Interviewer: The target is elongation factor Tu from *Neisseria elongata*, perhaps just one domain of it. Its sequence: MQCHIVWDKTWFAGKGRPCPNPVACTLYTQLHLPDGGWSVVPEFSDTPPALPSGESMAEKVYFLVESVPHELLQPGFAFNFMSGGHTVGRCTVIAPSHSG
The binder is a nanobody of 123 residues, and this is the first parent sequence: QVQLVETGGGLVQAGGSLRLSCVASGGTSSIYNMGWFRQAPGKERDFVAGIILSIGSPYYQDSVKGRFTISRDNAKNTVYLQMNSLKPEDTAVYYCKAESFLDRGSPDYYTVWGRGTLVTVSS

Computed backbone of the complex, before any changes:
């Protein structure tokens, strides 16, 4: 499953930094549910699709551990990208689209 | 605050078509994703279709691919769901969803739901 990320331009501008543009790497974030926090792993292609500044596409997104409710990462699911206790982006799970 | 209003629901025979509209108003420049969900009686609200607004890229639940088409009109802050080849199992209340952020110098994100529009597909 792919994940579309909209970075918080206001947050990064306030830090004097550009929004992330991950390439050929793996990030880590956490999904906070009523029953606990779960590590989520977006992986980024070495040839990411062209998107406007402040947006990224992870080619894969998955839970770090197998025992979590993997069914949550389906098309249309959205969650906050957390870093150091701060929300720095918003993630939406998508499926690759094609004609038809 | 963003507000969403759905229209276009109704009663249609199996094999028929309907077009749903969702009009967004209020702080709409902060919306980055819109989509449709549906809820049948006694079931959870299920994803139907979404669109990445910056690039106009649609994405779909597998069960509606080839039958439903999501599209947008950015000039009118409106998202459409064209539903073709309707089946009785498509009967549900259809909800528009938007993902937005508050433009107040703090990075808060929120989800907005419309009130829903009923689609009934008779056999």
């Amino acid at each position: 499953m792919q994940c579309h990320i909209v970075w918080d331009k206001t947050w990064f501008a306030g830090k004097g930094r550009p929004c992330p543009n991950p390439v050929a790497c793996t990030l880590y974030t956490q999904l906070h549910l009523p029953d606990g926090g779960w590590s989520v792993v977006p992986e980024f292609s070495d040839t990411p699709p062209a998107l406007p500044s402040g947006e990224s596409m992870a080619e894969k997104v998955y839970f770090l551990v197998e025992s979590v409710p993997h069914e949550l990462l389906q098309p249309g699911f959205a969650f906050n990208f957390m870093s150091g206790g701060h929300t720095v982006g918003r993630c939406t799970v998508i499926a690759p689209s094609h004609s038809g | 605050q963003v507000q969403l209003v759905e229209t276009g629901g109704g009663l249609v025979q199996a094999g028929g078509s309907l077009r749903l509209s969702c009009v967004a108003s209020g702080g709409t420049s902060s919306i980055y994703n819109m989509g449709w969900f549906r809820q049948a009686p006694g079931k959870e609200r299920d994803f139907v279709a979404g669109i990445i607004l910056s690039i106009g890229s649609p994405y779909y639940q597998d069960s509606v691919k080839g039958r439903f088409t999501i599209s947008r009109d950015n000039a009118k802050n409106t998202v459409y769901l064209q539903m073709n080849s309707l089946k009785p199992e498509d009967t549900a209340v259809y909800y528009c969803k938007a993902e937005s952020f508050l433009d107040r110098g703090s990075p808060d994100y929120y989800t907005v739901w419309g009130r829903g529009t009923l689609v009934t597909v008779s056999s």

Where do the two meet?

Designer: Mostly along target strands and the loops beside them. In the binder's CDR1, Y32 rests against the target's V6 and R90. In CDR2, I52 touches H4, I55 covers L51, Y59 sits against I94, and S54 meets P52 and hydrogen-bonds to E55. In CDR3, K97 hydrogen-bonds to the backbone of G76, E99 forms a salt bridge with R90, and Y109 hydrogen-bonds to the backbone of D8 while lying against T87, G89 and R90. Framework residues F37 and F47 cover G76, and F47 also reaches P75. Binder numbers simply count along the chain. Structures and binding effects alike are computed, not measured, and may be mistaken.

Interviewer: Start with CDR2. Is I52Y likely to make the binder stickier toward the target?

Designer: I52 is a greasy side chain against the target's H4. No, the mutant is likely far less sticky, so the parent sequence stays. The model can't place Y52 reliably, so there are no new contacts to read. Tyrosine's extra bulk may be the problem.

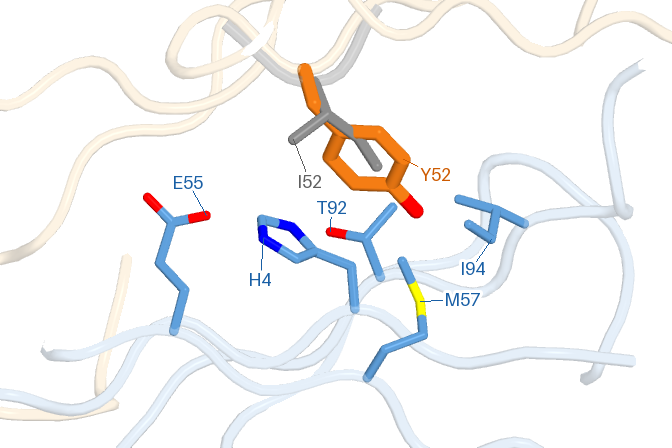
I52Y, with the old side chain in gray, the new one in orange and the target's H4, E55, M57, T92 and I94 in blue. Each close-up shows one of several predicted models, with close polar atoms joined by dashes; the text counts only contacts that most of the models share.

Interviewer: Suppose G105Y were introduced into CDR3. What would happen to binding?

Designer: G105 has no lasting contact with the target. Binding would probably weaken, and the parent sequence is kept. Y105 finds no steady partner either, although the binder's F101 now reaches the target's V6. A large ring replacing a bare glycine may crowd the loop.

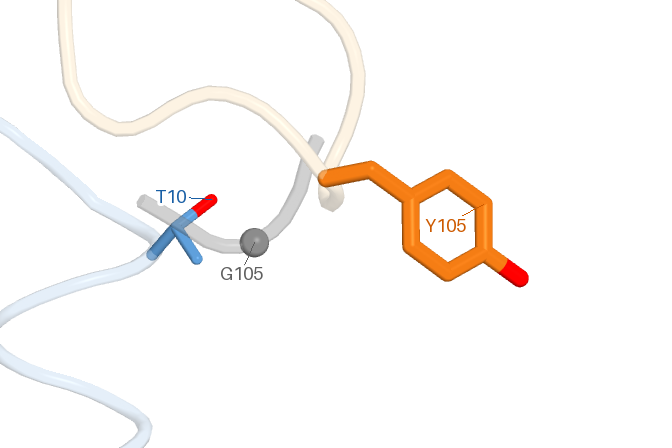
G105Y beside the target's T10.

Interviewer: For my report, a short answer, please: what is the expected effect of S54R on binding?

Designer: S54 touches the target's P52 and hydrogen-bonds to E55. The substitution is expected to diminish binding severely, so it is dropped. The position of R54 can't be trusted. Its positive charge might have suited the acidic E55, so size is the likelier objection.

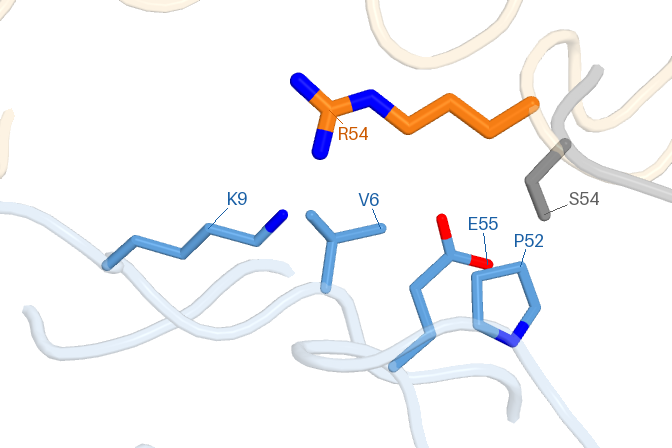
S54R near the target's V6, K9, P52 and E55.

Interviewer: Summarise the binding consequence of the Y109L variant.

Designer: Y109 hydrogen-bonds to the backbone of the target's D8 and lies against T87, G89 and R90. Predicted binding is about unaltered, and the parent sequence stays. L109 keeps only R90, but Y59 now touches T92 and F101 touches W7. Those gains may offset the lost tyrosine contacts.

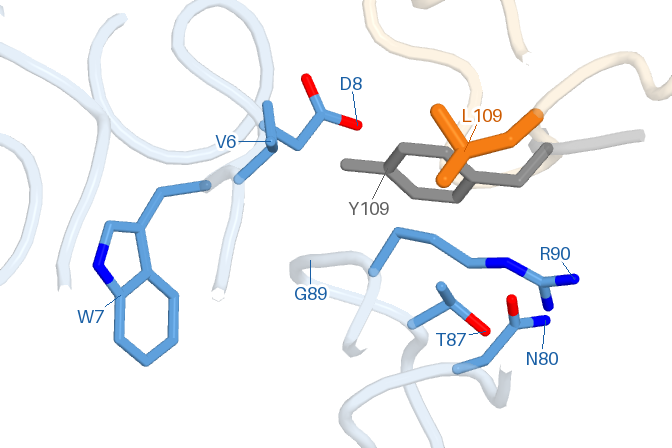
Y109L among the target's V6, W7, D8, N80, T87, G89 and R90.

Interviewer: Is the double mutant S54N/I55Q predicted to bind the target more strongly?

Designer: S54 holds the target's P52 and E55, and I55 covers L51. No, it appears to bind far more weakly, and neither substitution is kept. The model settles on no dependable arrangement. Glutamine is polar where isoleucine met a greasy leucine, which may hurt, but the pair can't be separated.

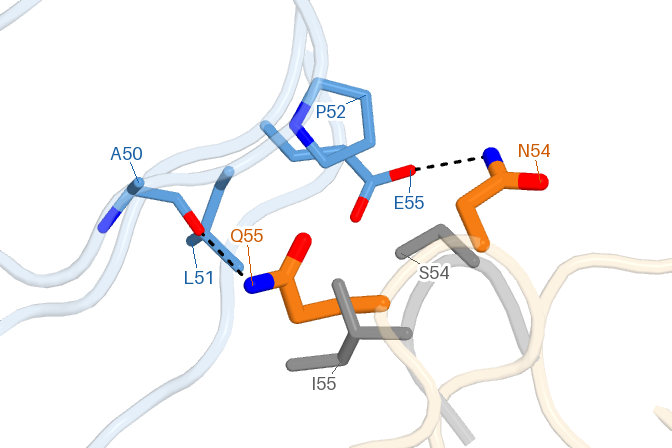
S54N/I55Q facing the target's A50, L51, P52 and E55.

Interviewer: Is I52H/Y109H likely to make the binder stickier?

Designer: I52 touches the target's H4, while Y109 spans D8, T87, G89 and R90. No, likely much less sticky, so the parent sequence holds. Neither histidine is placed with any certainty. Histidine is more polar than isoleucine, a possible cost at 52, but the blame can't be divided.

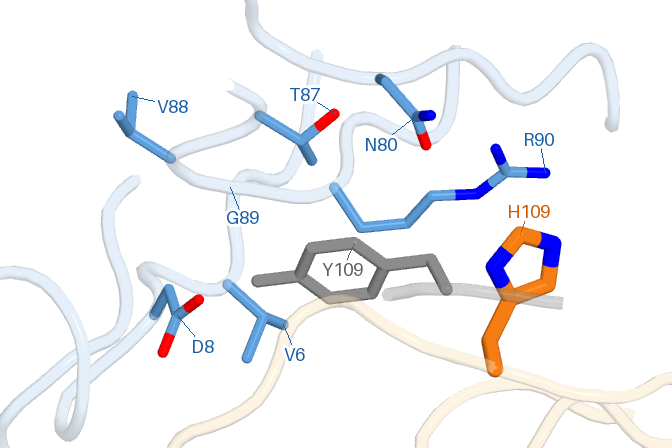
The Y109H half of the double mutant, with the target's V6, D8, N80, T87, V88, G89 and R90.

Interviewer: Suppose I52L/Y59L were introduced. What would happen to binding?

Designer: I52 meets the target's H4, and Y59 sits against I94. Binding would probably weaken drastically, and both substitutions are discarded. The predicted pose is too uncertain to interpret. Leucine is still greasy at both positions, so losing the aromatic ring at 59 may matter, though this mutant can't prove it.

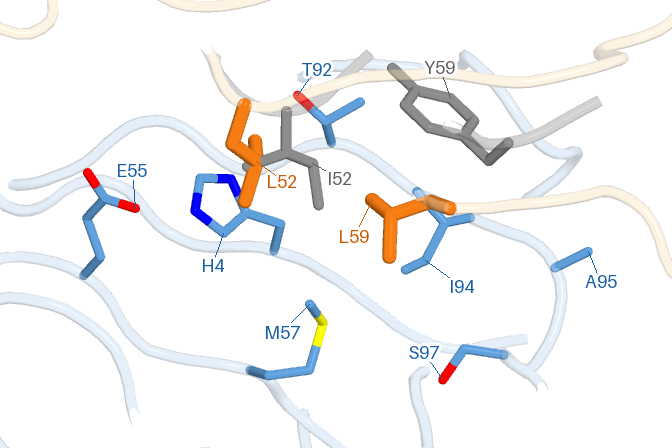
I52L/Y59L with the target's H4, E55, M57, T92, I94, A95 and S97.

Interviewer: In brief, what is the expected effect of Y32S/Y59V on binding?

Designer: Y32 rests against the target's V6 and R90, and Y59 against I94. The pair is expected to diminish binding greatly, so the parent sequence is unchanged. No reliable contacts can be listed for S32 or V59. Two aromatic rings vanish at once, a likely loss of contact surface, but neither can be singled out.

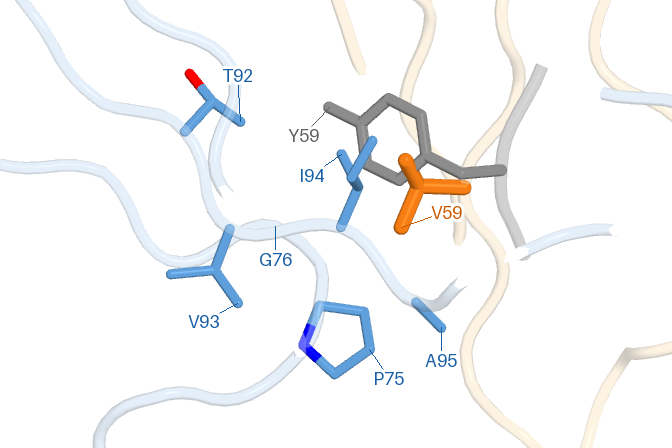
The Y59V half of the double mutant, near the target's P75, G76, T92, V93, I94 and A95.

Interviewer: Summarise the binding consequence of Y59E on its own.

Designer: Y59 is the aromatic residue against the target's I94. Predicted binding is greatly reduced, and the substitution goes no further. E59 has no trustworthy position. A negative charge beside a greasy isoleucine is a poor match, which probably contributes.

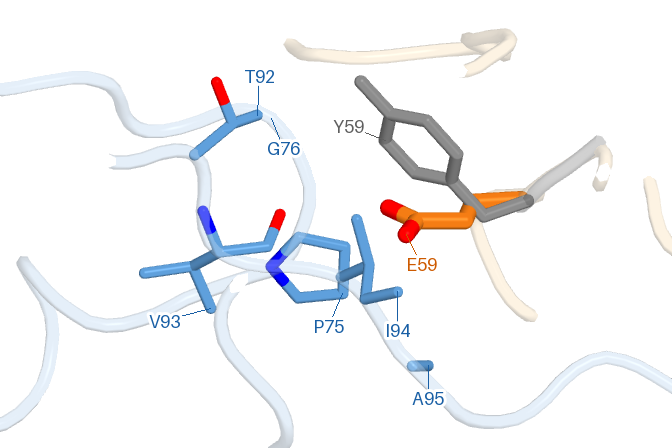
Y59E by the target's P75, G76, T92, V93, I94 and A95.

Interviewer: Is G56D/L102F predicted to bind the target more strongly?

Designer: Neither G56, in CDR2, nor L102, in CDR3, has a steady target contact. Yes, it appears to bind more strongly, and both substitutions carry forward into a new parent sequence. Yet D56 and F102 show no steady contact of their own here, so the contacts don't explain the gain, and it can't be assigned to either one.

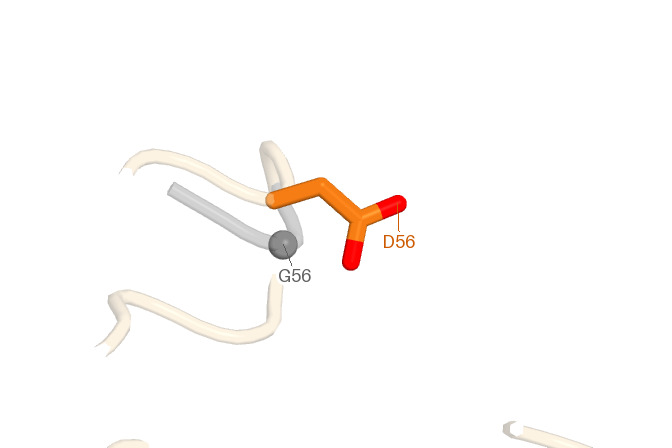
G56D, with no target residue close enough to be drawn.

Interviewer: On that new parent sequence, is S106A/D108E likely to make the binder stickier?

Designer: S106 hydrogen-bonds to the target's D8, while D108 touches nothing steadily. No, stickiness is likely about the same, so the parent sequence remains. A106 has only faint contact with D8 and T10, and E108 has none. Alanine can't replace serine's polar group, but that loss seems to cost little in this pair.

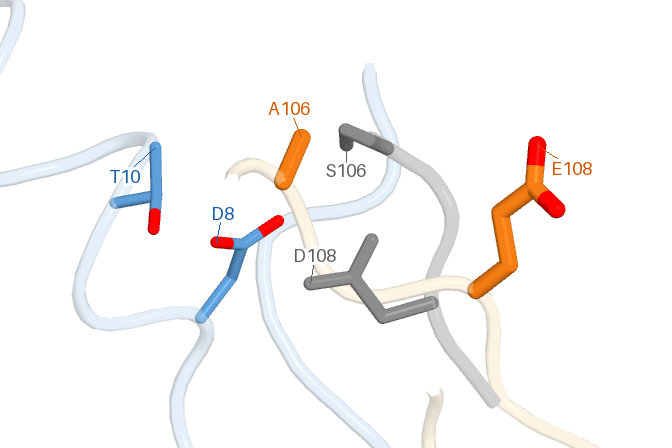
S106A/D108E near the target's D8 and T10.

Interviewer: Suppose P107F were introduced. What would happen to binding?

Designer: P107 leans on the target's T87. Binding would probably weaken, and proline stays. F107 still meets T87 and adds D8, but Y109 loses its hydrogen bond to the backbone of V6. The larger ring may disturb its neighbour, costing more than its own contact brings.

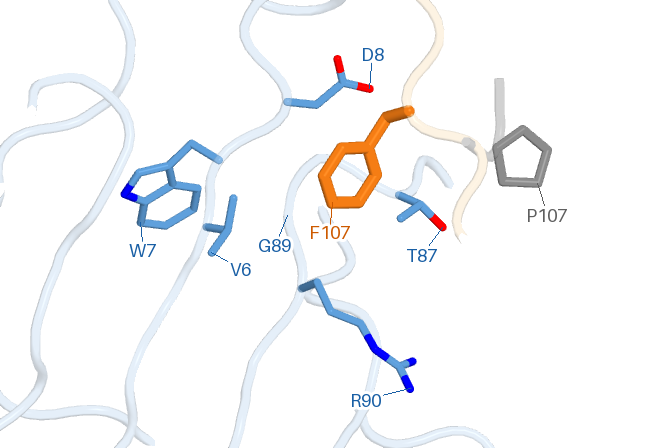
P107F among the target's V6, W7, D8, T87, G89 and R90.

Interviewer: And the expected effect of Y59W/Y109R?

Designer: Y59 sits against the target's I94. Y109 hydrogen-bonds to the backbones of V6 and D8 and covers T87, G89 and R90. The pair is expected to diminish binding, so it isn't adopted. The pose shifts: W59 touches both T92 and I94, N33 hydrogen-bonds to H4 and T92, and F101 gains D8, but I52 leaves I94 and R109 holds nothing steadily. Arginine's positive charge near the target's R90 may be unwelcome, though tryptophan isn't cleared.

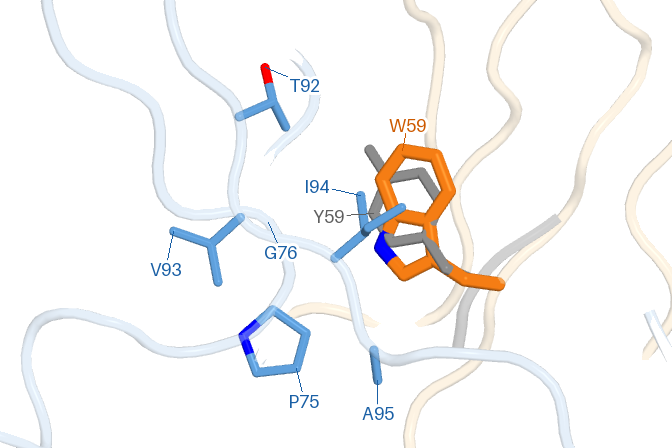
The Y59W half of the double mutant, with the target's P75, G76, T92, V93, I94 and A95.

Interviewer: Summarise the binding consequence of Y109N alone.

Designer: Y109 has the same broad set of contacts: the backbones of V6 and D8, plus T87, G89 and R90. Predicted binding is enhanced, and N109 joins the parent sequence. N109 itself makes no steady contact. Instead the pose shifts, F101 reaches the target's W7, Y110 rests on R90, and T111 hydrogen-bonds to R90. The smaller side chain may make room for these neighbours.

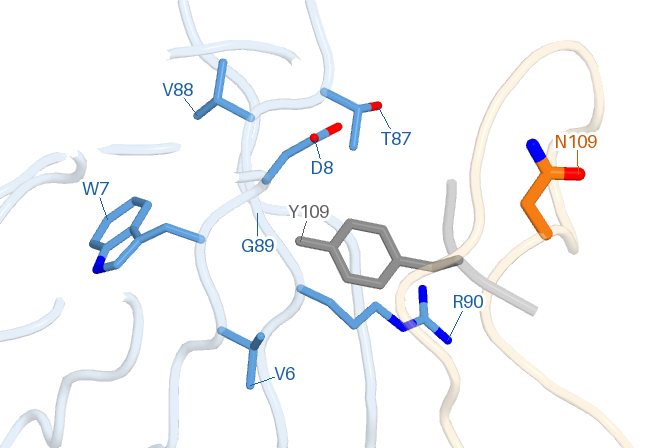
Y109N with the target's V6, W7, D8, T87, V88, G89 and R90.

Interviewer: Is the I55V variant predicted to bind the target more strongly?

Designer: I55 covers the target's L51. No, it appears to bind more weakly, so isoleucine remains. V55 still touches L51, and Y59 even gains T92. Valine is slightly smaller, so it may simply fill the space less well.

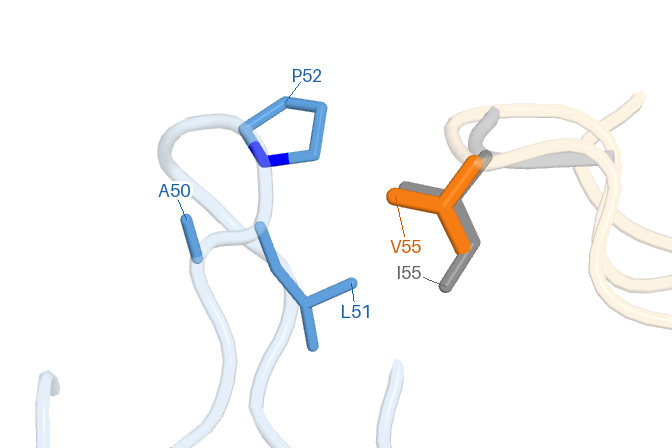
I55V against the target's A50, L51 and P52.

Interviewer: Is Y59S/P107V likely to make the binder stickier?

Designer: Y59 rests on the target's I94, while P107 only grazes N80. No, likely less sticky, and the parent sequence stands. The pose shifts. S59 hydrogen-bonds to the backbone of A95, and V107 touches V6, D8, G89 and R90, with its own backbone hydrogen-bonding to D8. Y32 gains a hydrogen bond to R90, I52 gains T92 and I55 gains H4. Against that, Y32 leaves V6, F37 leaves G76 and S54 leaves P52. Small, polar serine can't replace tyrosine's aromatic surface, a possible factor, but the two effects are entangled.

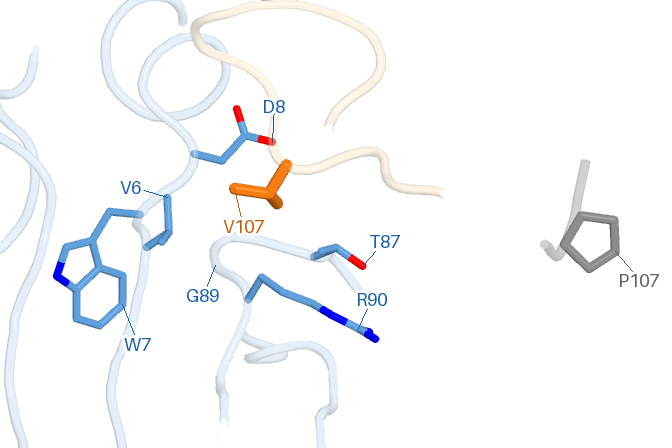
The P107V half of the double mutant, near the target's V6, W7, D8, T87, G89 and R90.

Interviewer: Suppose F101Y were introduced. What would happen to binding?

Designer: F101 lies against the target's V6, W7, D8 and G89. Binding would likely improve, and Y101 enters the parent sequence. It keeps V6 and adds E55, both by touching it and by hydrogen-bonding to it. The pose shifts: Y32 trades R90 for H4, and Y59 gains T92, while F37 leaves G76 and Y110 leaves R90. K97 also ends up near R90, a pairing of like charges. Tyrosine keeps the aromatic ring and adds a polar group, which probably suits E55.

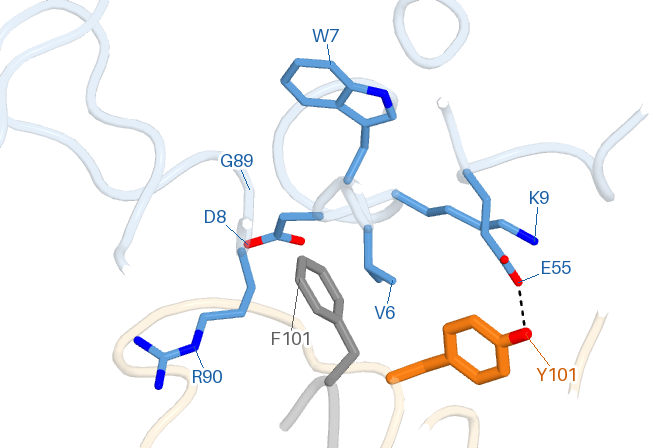
F101Y among the target's V6, W7, D8, K9, E55, G89 and R90.

Interviewer: A short answer again: what is the expected effect of S54I/F102N?

Designer: S54 serves the target's P52 and E55, and F102 now covers V6, D8, T87, G89 and R90. The pair is expected to diminish binding severely, so neither is kept. I54 retains P52 but not the E55 hydrogen bond, and N102 holds nothing steadily. I55 leaves L51, Y101 swaps E55 for K9, and D103 leaves T10. New backbone hydrogen bonds, R104 to T10 and G105 to K9, don't appear to compensate. Losing the aromatic surface at 102 is a likely contributor, but not provably the main one.

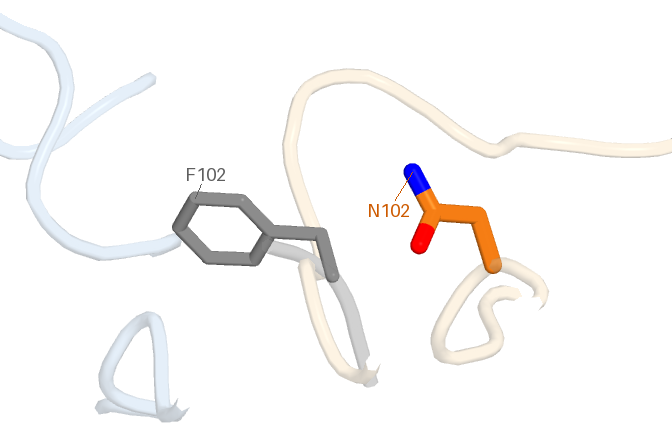
The F102N half of the double mutant, with no target residue close enough to be drawn.

Interviewer: Summarise the binding consequence of P107M.

Designer: P107 now rests against the target's N80, T87 and R90. Predicted binding is reduced, and proline stays. M107 has no steady contact, D103 leaves T10, and R104 loses its backbone hydrogen bond to D8. Methionine is also greasy, so polarity isn't the obvious culprit; the lost contacts are the better clue.

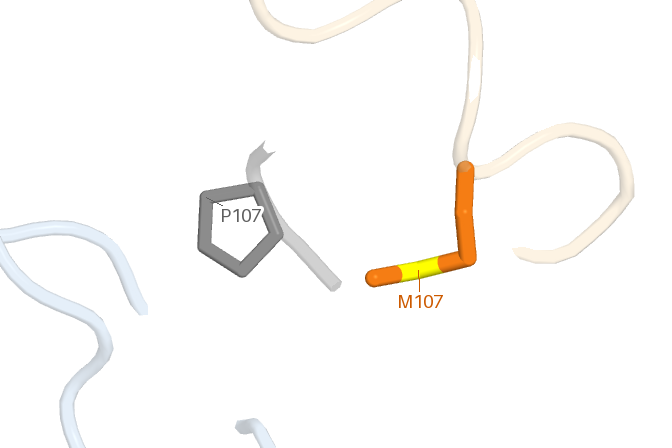
P107M, with no target residue close enough to be drawn.

Interviewer: Which sequence comes out best overall?

Designer: The parent sequence carrying G56D, F101Y, L102F and Y109N, which is predicted to bind far better than the starting one: QVQLVETGGGLVQAGGSLRLSCVASGGTSSIYNMGWFRQAPGKERDFVAGIILSIDSPYYQDSVKGRFTISRDNAKNTVYLQMNSLKPEDTAVYYCKAESYFDRGSPDNYTVWGRGTLVTVSS

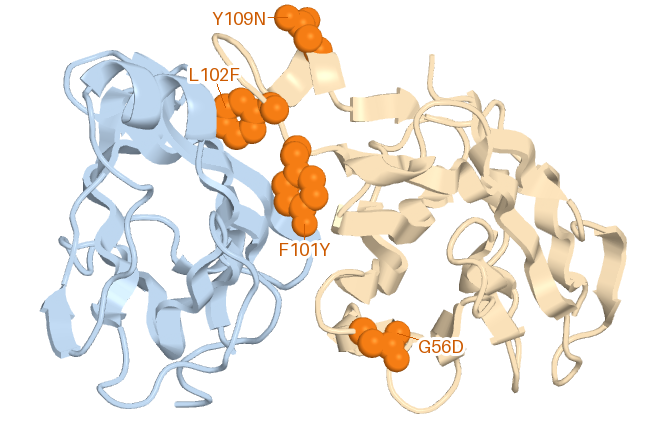
The whole complex, with the target in pale blue, the binder in pale orange and the changed side chains as orange spheres.

Interviewer: So what does this target want from a binder?

Designer: The predictions favor a snug CDR2. Position 54 wants a small serine for P52 and E55; arginine is strongly disfavored, and the asparagine and isoleucine versions also fail, though in pairs. Position 55 wants isoleucine on L51, since even valine costs something. Position 52 favors isoleucine near H4 and I94, with tyrosine the only replacement tested alone. Position 59 favors tyrosine against T92 and I94; glutamate is clearly poor, while the other replacements come only in pairs.

In CDR3, position 101 wants an aromatic residue with a polar group, touching V6 and hydrogen-bonding to E55. Phenylalanine at 102 covers V6, D8, T87, G89 and R90, though its value is never isolated. Proline at 107 outdoes phenylalanine and methionine, and probably valine. Position 109 needs no large side chain: leucine is tolerated and asparagine preferred. Avoid bulk at 105, and be wary of added positive charge near R90, where E99 supplies a fitting negative partner. E99 and F47, which covers P75 and G76, are never varied, so their importance is inferred from contacts alone.